Mutating a nanobody against a SiaC family protein

The target is a SiaC family regulatory phosphoprotein domain-containing protein from Betaproteobacteria.

Target sequence: MEKIDIAATARTPLLSFDPATGQFLLEGESYPEDTKKFYDTPLSHVYSFLEESVPSKAVFSFKLKYFNSSSAKVLMDLFLAIEESASRGNPFKIEWHYASDDDNMQELGEEFAEELDKAEFEMVAF

Starting nanobody, numbered sequentially along the chain: QVQLVQSGGGLVQAGGSLRLSCAASVRDFRILFMGWYRQAPGKQRELVADISIFGGTYYADSGKGRFTISRDNAKNTVYLQMNRLKPEDTAVYYCHALAIRRFGVEAWGQGTQVTVSS

Co-folded model of the target and the binder:
Amino acid sequence: MEKIDIAATARTPLLSFDPATGQFLLEGESYPEDTKKFYDTPLSHVYSFLEESVPSKAVFSFKLKYFNSSSAKVLMDLFLAIEESASRGNPFKIEWHYASDDDNMQELGEEFAEELDKAEFEMVAF
Amino acid sequence: QVQLVQSGGGLVQAGGSLRLSCAASVRDFRILFMGWYRQAPGKQRELVADISIFGGTYYADSGKGRFTISRDNAKNTVYLQMNRLKPEDTAVYYCHALAIRRFGVEAWGQGTQVTVSS
Repeated sequence: MEKIDIAATARTPLLSFDPATGQFLLEGESYPEDTKKFYDTPLSHVYSFLEESVPSKAVFSFKLKYFNSSSAKVLMDLFLAIEESASRGNPFKIEWHYASDDDNMQELGEEFAEELDKAEFEMVAF
Repeated sequence: QVQLVQSGGGLVQAGGSLRLSCAASVRDFRILFMGWYRQAPGKQRELVADISIFGGTYYADSGKGRFTISRDNAKNTVYLQMNRLKPEDTAVYYCHALAIRRFGVEAWGQGTQVTVSS
């Protein structure tokens, strides 16, 4: 699978995925005018990676300043897919990065963590 | 199960105001976001505004400065105050709720027509 590198814009985050190293990063703000148009293609590569049957190691990093409700749904669908793949024995980790003065983003990460059982979820203050 | 009941809407002259209301009927899970979308004939449904359970708001450019979203957490009700309405605001307006439970449970209101005449 090919690397994905999408630069941030005013409405969309940086999205980077390297399937060879298992490194995923979503960084910035996410409130695209067309959520499916932005996410469908790059995330199709991530979903293909998650469906492979060979045990893999991966880290999915999220460093978001803001996201709207449609982006939140995309994130939750992705978290579910990561959790389901981790249940098959893949050693996946989600890193939730939050500014140390952003209580809302911190609390939101803690709430997402409660939904995960098999994937490791790490809160990362910066 | 989240059920959304909308009220408000109707016909209004350009320059006028409307307030839309949406009450969420929930049992025992948190609502992450509530918001308003709209769909004009022949167009895709688009976000107008949303508000998180922590009070953060976002406004699409089409209504920025004219529309205000607010939330009454005791009633799980969200409001959209729409001022200085234009004919271009004519659309069906939908309330939307997203709950954290089970990696996201969505609900949509039934829709209400807003028609702005010149």

All structures and binding outcomes here are computed predictions, with no measured affinities behind them.

The first mutant carries Val105→Gly in CDR3 and is predicted to improve binding. Neither side chain makes a lasting contact with the target. Elsewhere, the binder's Phe54 trades target Asn104 for Glu111, and its Phe33 leaves Asn68. Glycine may let the loop settle differently, but the contacts offer no clear explanation. This mutant becomes the template, the best design so far and the one to which further mutations are added.

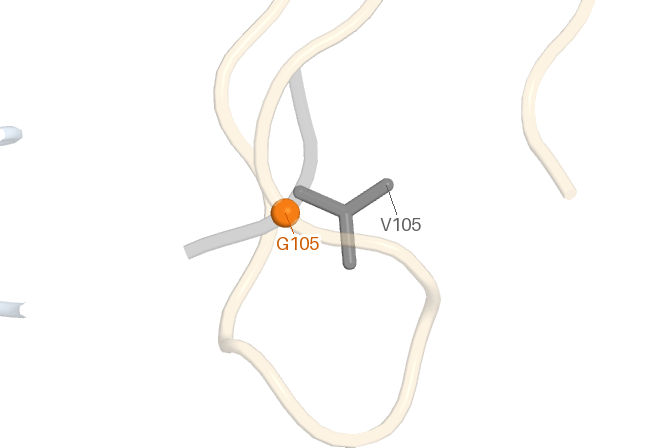
Val105→Gly, with the old side chain gray and the new one orange; target residues, blue in these close-ups, are too distant to appear here. Here and below, any dashes link polar atoms that lie close in one sampled model; the discussion ignores those that don't recur across predictions.

With Asp50→Ile and Phe54→Trp in CDR2, computed binding goes down sharply. Asp50 hydrogen-bonds to target Ser69, including its backbone, whereas isoleucine has no polar group and only grazes that serine. Phe54 lies against target Glu107, Leu108 and Glu111, while the larger tryptophan meets Phe67, Asn104, Met105 and Leu108, and the whole binder shifts. Lost hydrogen bonds and added bulk could both be responsible. The template stays.

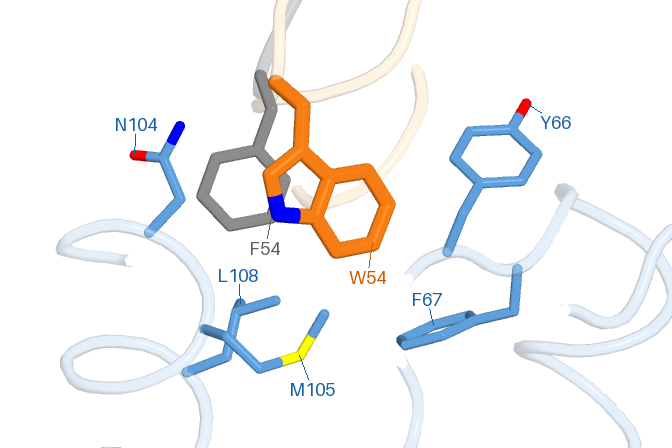
Phe54→Trp near target Phe67, Asn104, Met105 and Leu108, with the old binder laid onto the new pose.

Phe33→Glu in CDR1, together with Leu98→Phe in CDR3, gives a large predicted loss. The ring of Phe33 covers target Phe67, Ser69, Ala72 and Leu108. Glutamate retains only Ser69 and Ala72, and brings a charge to a largely nonpolar patch. Phe98 meets the same target residues as leucine does, Ala72, Lys73 and Met76, though with more bulk. The binder moves, and its Arg30 loses a salt bridge to target Glu111. Neither mutation is kept.

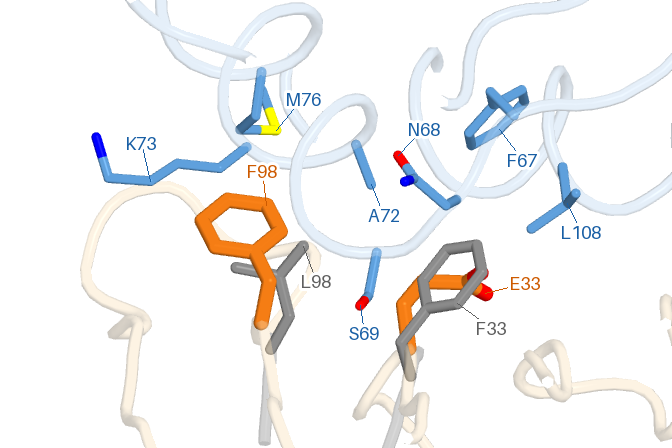
Leu98→Phe and Phe33→Glu beside target Phe67, Ser69, Ala72, Lys73, Met76 and Leu108.

A mutant combining Tyr58→His in CDR2 with Leu98→Val and Glu106→Gln in CDR3 is expected to be a weaker binder. His58 stays against target Tyr31 and Tyr66 but loses Asn68. The shorter Val98 gives up Ala72, Lys73 and Met76 on the target helix and touches only Ser69. Gln106 remains beside target Lys73 without glutamate's complementary charge. Each mutation removes something plausibly useful, so the cause cannot be singled out, and the template is unchanged.

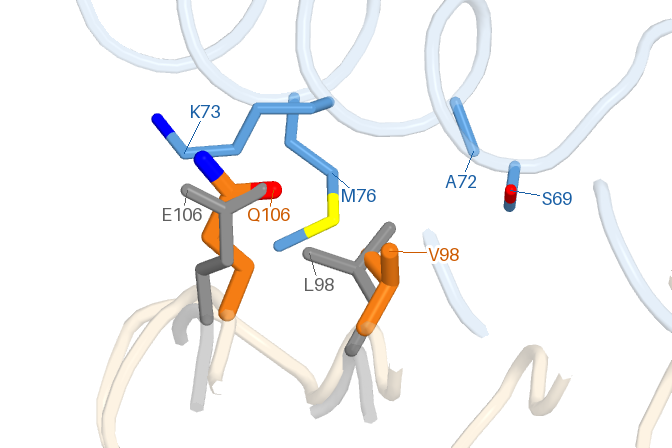
Leu98→Val and Glu106→Gln with target Ser69, Ala72, Lys73 and Met76.

Ile53→Lys in CDR2 brings a predicted gain. Isoleucine has no persistent partner here, but the long, positively charged lysine forms a salt bridge with target Glu111. The binder's Arg30 also gains one with Glu115. This target helix is rich in glutamates, so charge complementarity is the likely explanation. The mutant is the new template.

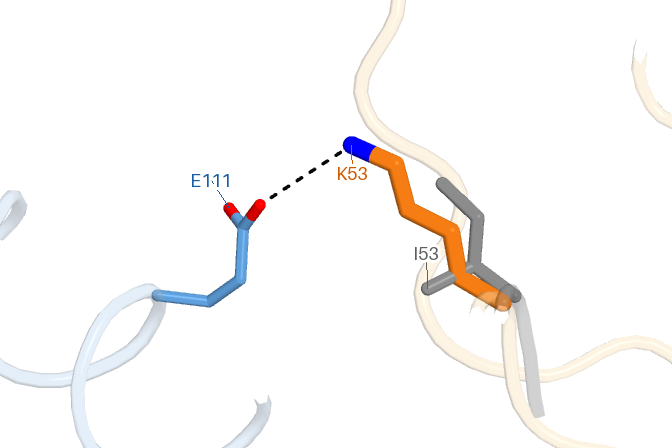
Ile53→Lys next to target Glu111.

Phe29→Leu and Phe33→Tyr in CDR1, with Ile100→Gly in CDR3, make the nanobody less likely to bind, by the model. Position 29 has no regular partner either way. Tyr33 preserves the ring's contacts and adds target Asn68 and a hydrogen bond to the backbone of Phe67. Glycine, however, removes the side chain that Ile100 rests on target Met76 and Glu115. That lost packing is the most visible suspect, although it is not tested alone. All three mutations are dropped.

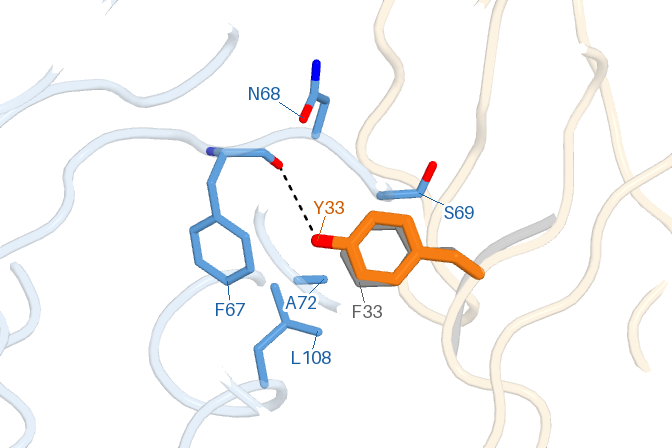
Phe33→Tyr among target Phe67, Asn68, Ser69, Ala72 and Leu108.

Computed binding goes up with Phe29→Ser in CDR1, Gly56→Asn in CDR2 and Arg102→Gly in CDR3. Ser29 makes no sustained contact, and Asn56 merely brushes target Tyr66, where glycine brushed Asn104. Arg102 has only glancing contact with target Leu80, Glu83 and Glu115, whereas Gly102 makes a backbone hydrogen bond to Glu115. The binder's Lys53 also picks up a salt bridge with target Glu107. These polar contacts may account for the gain, but no single mutation can be credited. All three enter the template.

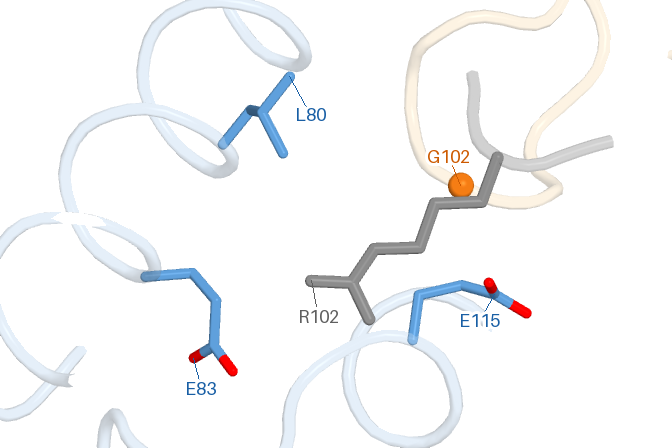
Arg102→Gly near target Leu80, Glu83 and Glu115.

On its own, Phe33→Met is predicted to impair binding. In the current template the ring lies over target Phe67, Asn68, Ser69 and Ala72, and methionine keeps only Asn68 and Ser69. Both side chains are hydrophobic, so the difference probably lies in shape: a flexible chain covers this patch less fully than a broad, flat ring. Phe33 remains.

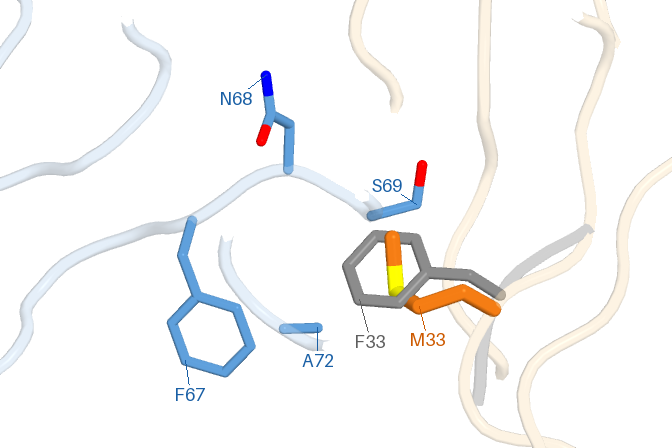
Phe33→Met beside target Phe67, Asn68, Ser69 and Ala72.

Arg101→Lys in CDR3 leaves computed binding essentially unchanged. Both residues are positive and only skim target Glu115, so this conservative swap has little to disturb. The template keeps arginine.

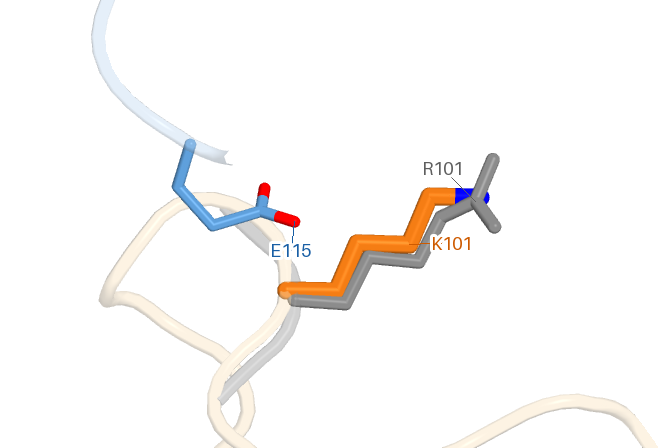
Arg101→Lys near target Glu115.

The mutant with Phe33→Leu and Asn56→Ser is expected to be a much weaker binder. Leucine holds only target Ser69, losing Phe67, Asn68 and Ala72, and Ser56 gives up a faint contact with Tyr66. Given the methionine result, losing the ring is probably the main cost, though Ser56 may contribute. The mutant is set aside.

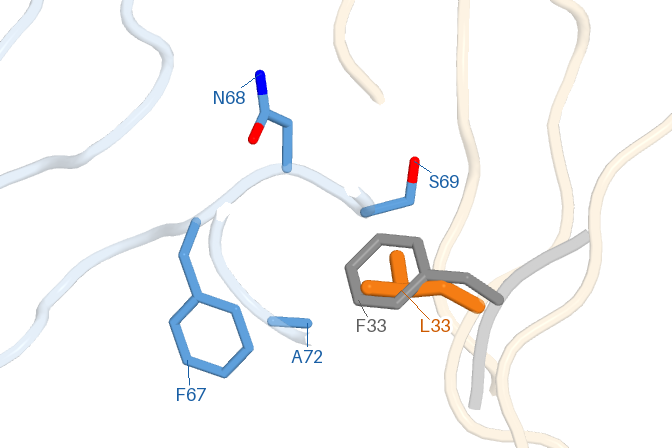
Phe33→Leu with target Phe67, Asn68, Ser69 and Ala72.

Asp50→Tyr produces a predicted loss. Tyrosine hydrogen-bonds to target Tyr66 and leans on Asn68 and Ser69, but the aspartate's hydrogen bonds to Ser69 are gone. The binder's Tyr58 also loses target Tyr31 and Asn68, perhaps displaced by the new ring. As the earlier isoleucine hinted, this site seems to suit a short hydrogen-bond acceptor, and Asp50 is retained.

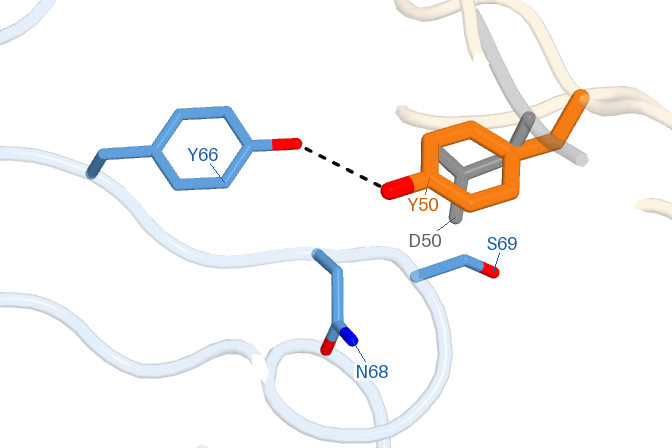
Asp50→Tyr beside target Tyr66, Asn68 and Ser69.

Phe33→Gln makes the nanobody far less likely to bind, by the model. Of the target residues under the ring, glutamine contacts only Ser69. The disruption spreads to CDR2, where Phe54 loses target Glu107 and Tyr58 loses Tyr31 and Asn68. Glutamine is close to methionine in size yet fares worse, suggesting that nonpolar character matters here as well as shape. The template stands.

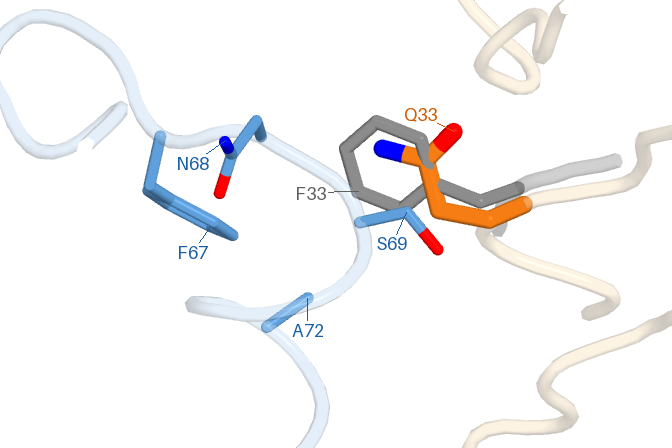
Phe33→Gln near target Phe67, Asn68, Ser69 and Ala72.

Ser52→Asn in CDR2 and Gly102→Leu in CDR3 are together predicted to improve binding. Asn52 lightly touches target Tyr66, where serine had no stable partner. Leu102 keeps the backbone hydrogen bond to target Glu115 and adds side-chain packing against Leu80 and Glu115. Meanwhile the binder's Phe103 loses target Met76, Phe79 and Phe112, while its Arg30 and framework Tyr37 gain hydrogen bonds to the backbones of Glu111 and Ser70, respectively. Leucine against leucine is a plausible benefit, but the two mutations are not separated. Both pass into the template.

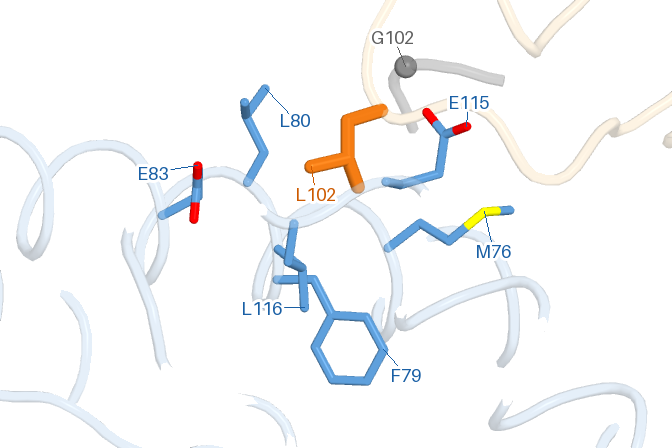
Gly102→Leu among target Met76, Phe79, Leu80, Glu83, Glu115 and Leu116.

With Ile100→Tyr and Glu106→Tyr in CDR3, computed binding goes down. Tyr100 keeps the isoleucine's contacts with target Glu111 and Phe112 and extends to Leu108. Tyr106 still lies against target Lys73, but without a negative charge. The binder's Tyr37 loses its hydrogen bonds to target Ser69 and Ser70, and Arg30 exchanges its bond to the Glu111 backbone for a salt bridge. The bulkier rings may unsettle the fit, or the lost charge may matter. Neither is adopted.

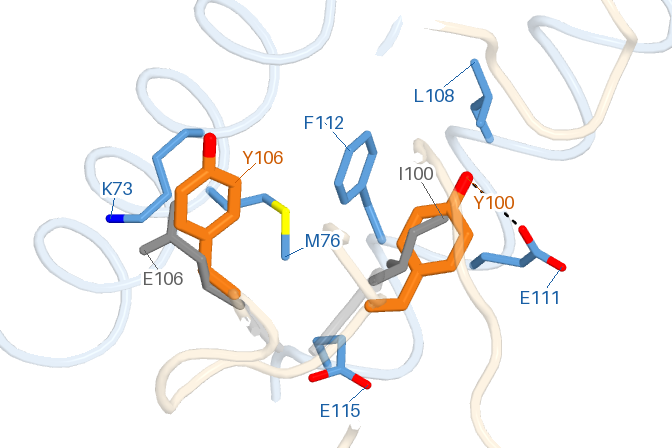
Ile100→Tyr and Glu106→Tyr with target Lys73, Leu108, Glu111 and Phe112.

Asn52→Leu gives a large predicted loss. Only a slight contact with target Tyr66 disappears at the site itself, too little to explain the result. Elsewhere, the binder's Tyr37 and Asp50 lose hydrogen bonds to the backbones of target Ser70 and Ser69, and framework Leu47 comes away from Asn68. Since serine and asparagine are both tolerated, a small polar residue here may help position its neighbors. Asn52 stays.

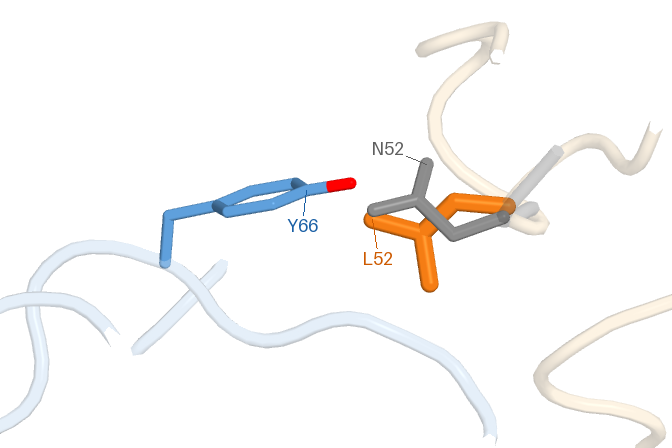
Asn52→Leu near target Tyr66.

A mutant with Phe33→Arg, Leu98→Ile and Leu102→Val is much less likely to bind, by the model. It cannot be placed reliably on the target, so its contacts are unknown. Arginine replaces the ring over target Phe67 and Ala72 with a charged chain, and β-branched residues replace the leucines that meet Met76 and Leu80. Earlier mutants cast suspicion on position 33, but cannot clear the other two. The template is kept.

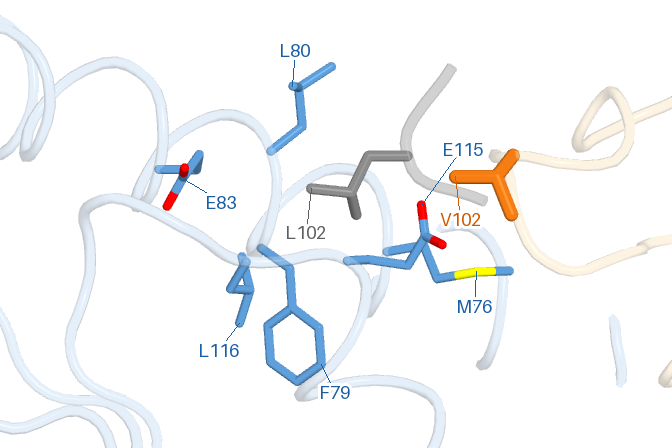
Leu102→Val near target Met76, Leu80 and Glu115, with the variant laid onto the earlier design's pose.

Ser29→Leu, Leu102→Gly and Phe103→Tyr are predicted to impair binding. Leu29 loses serine's marginal contact with target Glu111. Gly102 gives up both the packing against target Leu80 and the backbone hydrogen bond to Glu115, and Tyr103, with its added hydroxyl, no longer rests on Leu80 either. The binder's Arg30 and Tyr37 also lose their bonds to the target backbone. Uncovering Leu80 is a reasonable, though unisolated, explanation. These mutations are discarded.

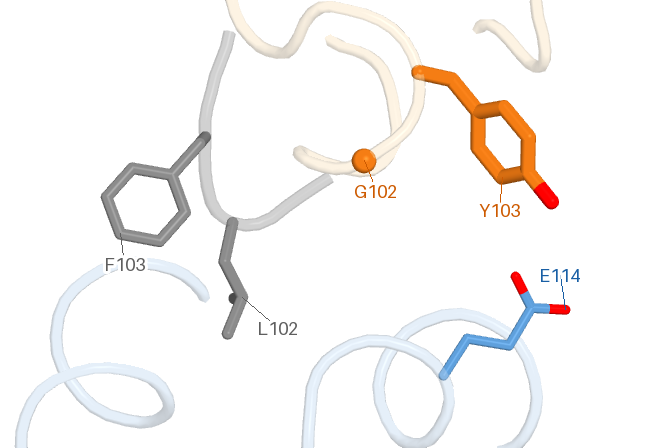
Leu102→Gly and Phe103→Tyr with target Glu114, the old binder laid onto the new pose.

The best design overall is therefore the template that gained Asn52 and Leu102. Relative to the start, it carries Phe29→Ser, Ser52→Asn, Ile53→Lys, Gly56→Asn, Arg102→Leu and Val105→Gly. It is expected to be a much stronger binder, and its interface is predicted with confidence.

Final sequence: QVQLVQSGGGLVQAGGSLRLSCAASVRDSRILFMGWYRQAPGKQRELVADINKFGNTYYADSGKGRFTISRDNAKNTVYLQMNRLKPEDTAVYYCHALAIRLFGGEAWGQGTQVTVSS

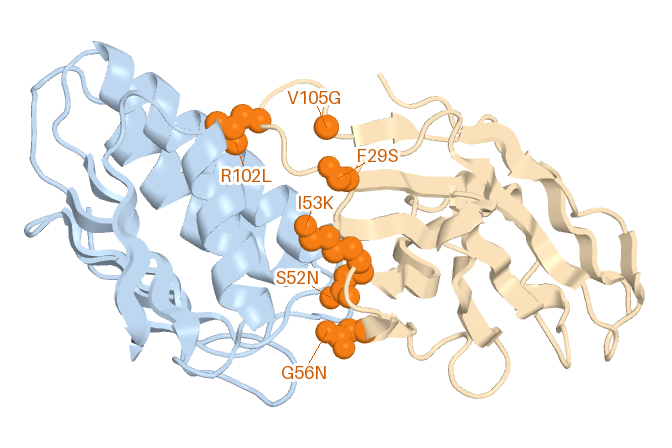
The final complex, with the target pale blue, the binder pale orange and side chains that differ from the start as orange spheres.

The predictions favor a binder that covers target Phe67, Asn68, Ser69 and Ala72 with an aromatic ring, supplied by Phe33. Beside it, they favor Asp50 and Tyr37 hydrogen-bonding around target Ser69 and Ser70, supported by a small polar residue at binder position 52. The acidic helix bearing Glu107, Glu111, Glu114 and Glu115 suits positive side chains such as Lys53 and Arg30.

On evidence from combined mutations, the target also appears to prefer nonpolar packing: Leu98 on its Ala72 and Met76, Ile100 on its Phe112, Leu102 and Phe103 on its Leu80, and Phe54 on its Leu108. An acidic residue at binder position 106 may complement target Lys73. The changes to avoid, by the model, are nonaromatic residues at binder position 33, large or nonpolar replacements for Asp50, leucine at position 52 and, less certainly, trimming or enlarging the hydrophobic side chains of CDR3.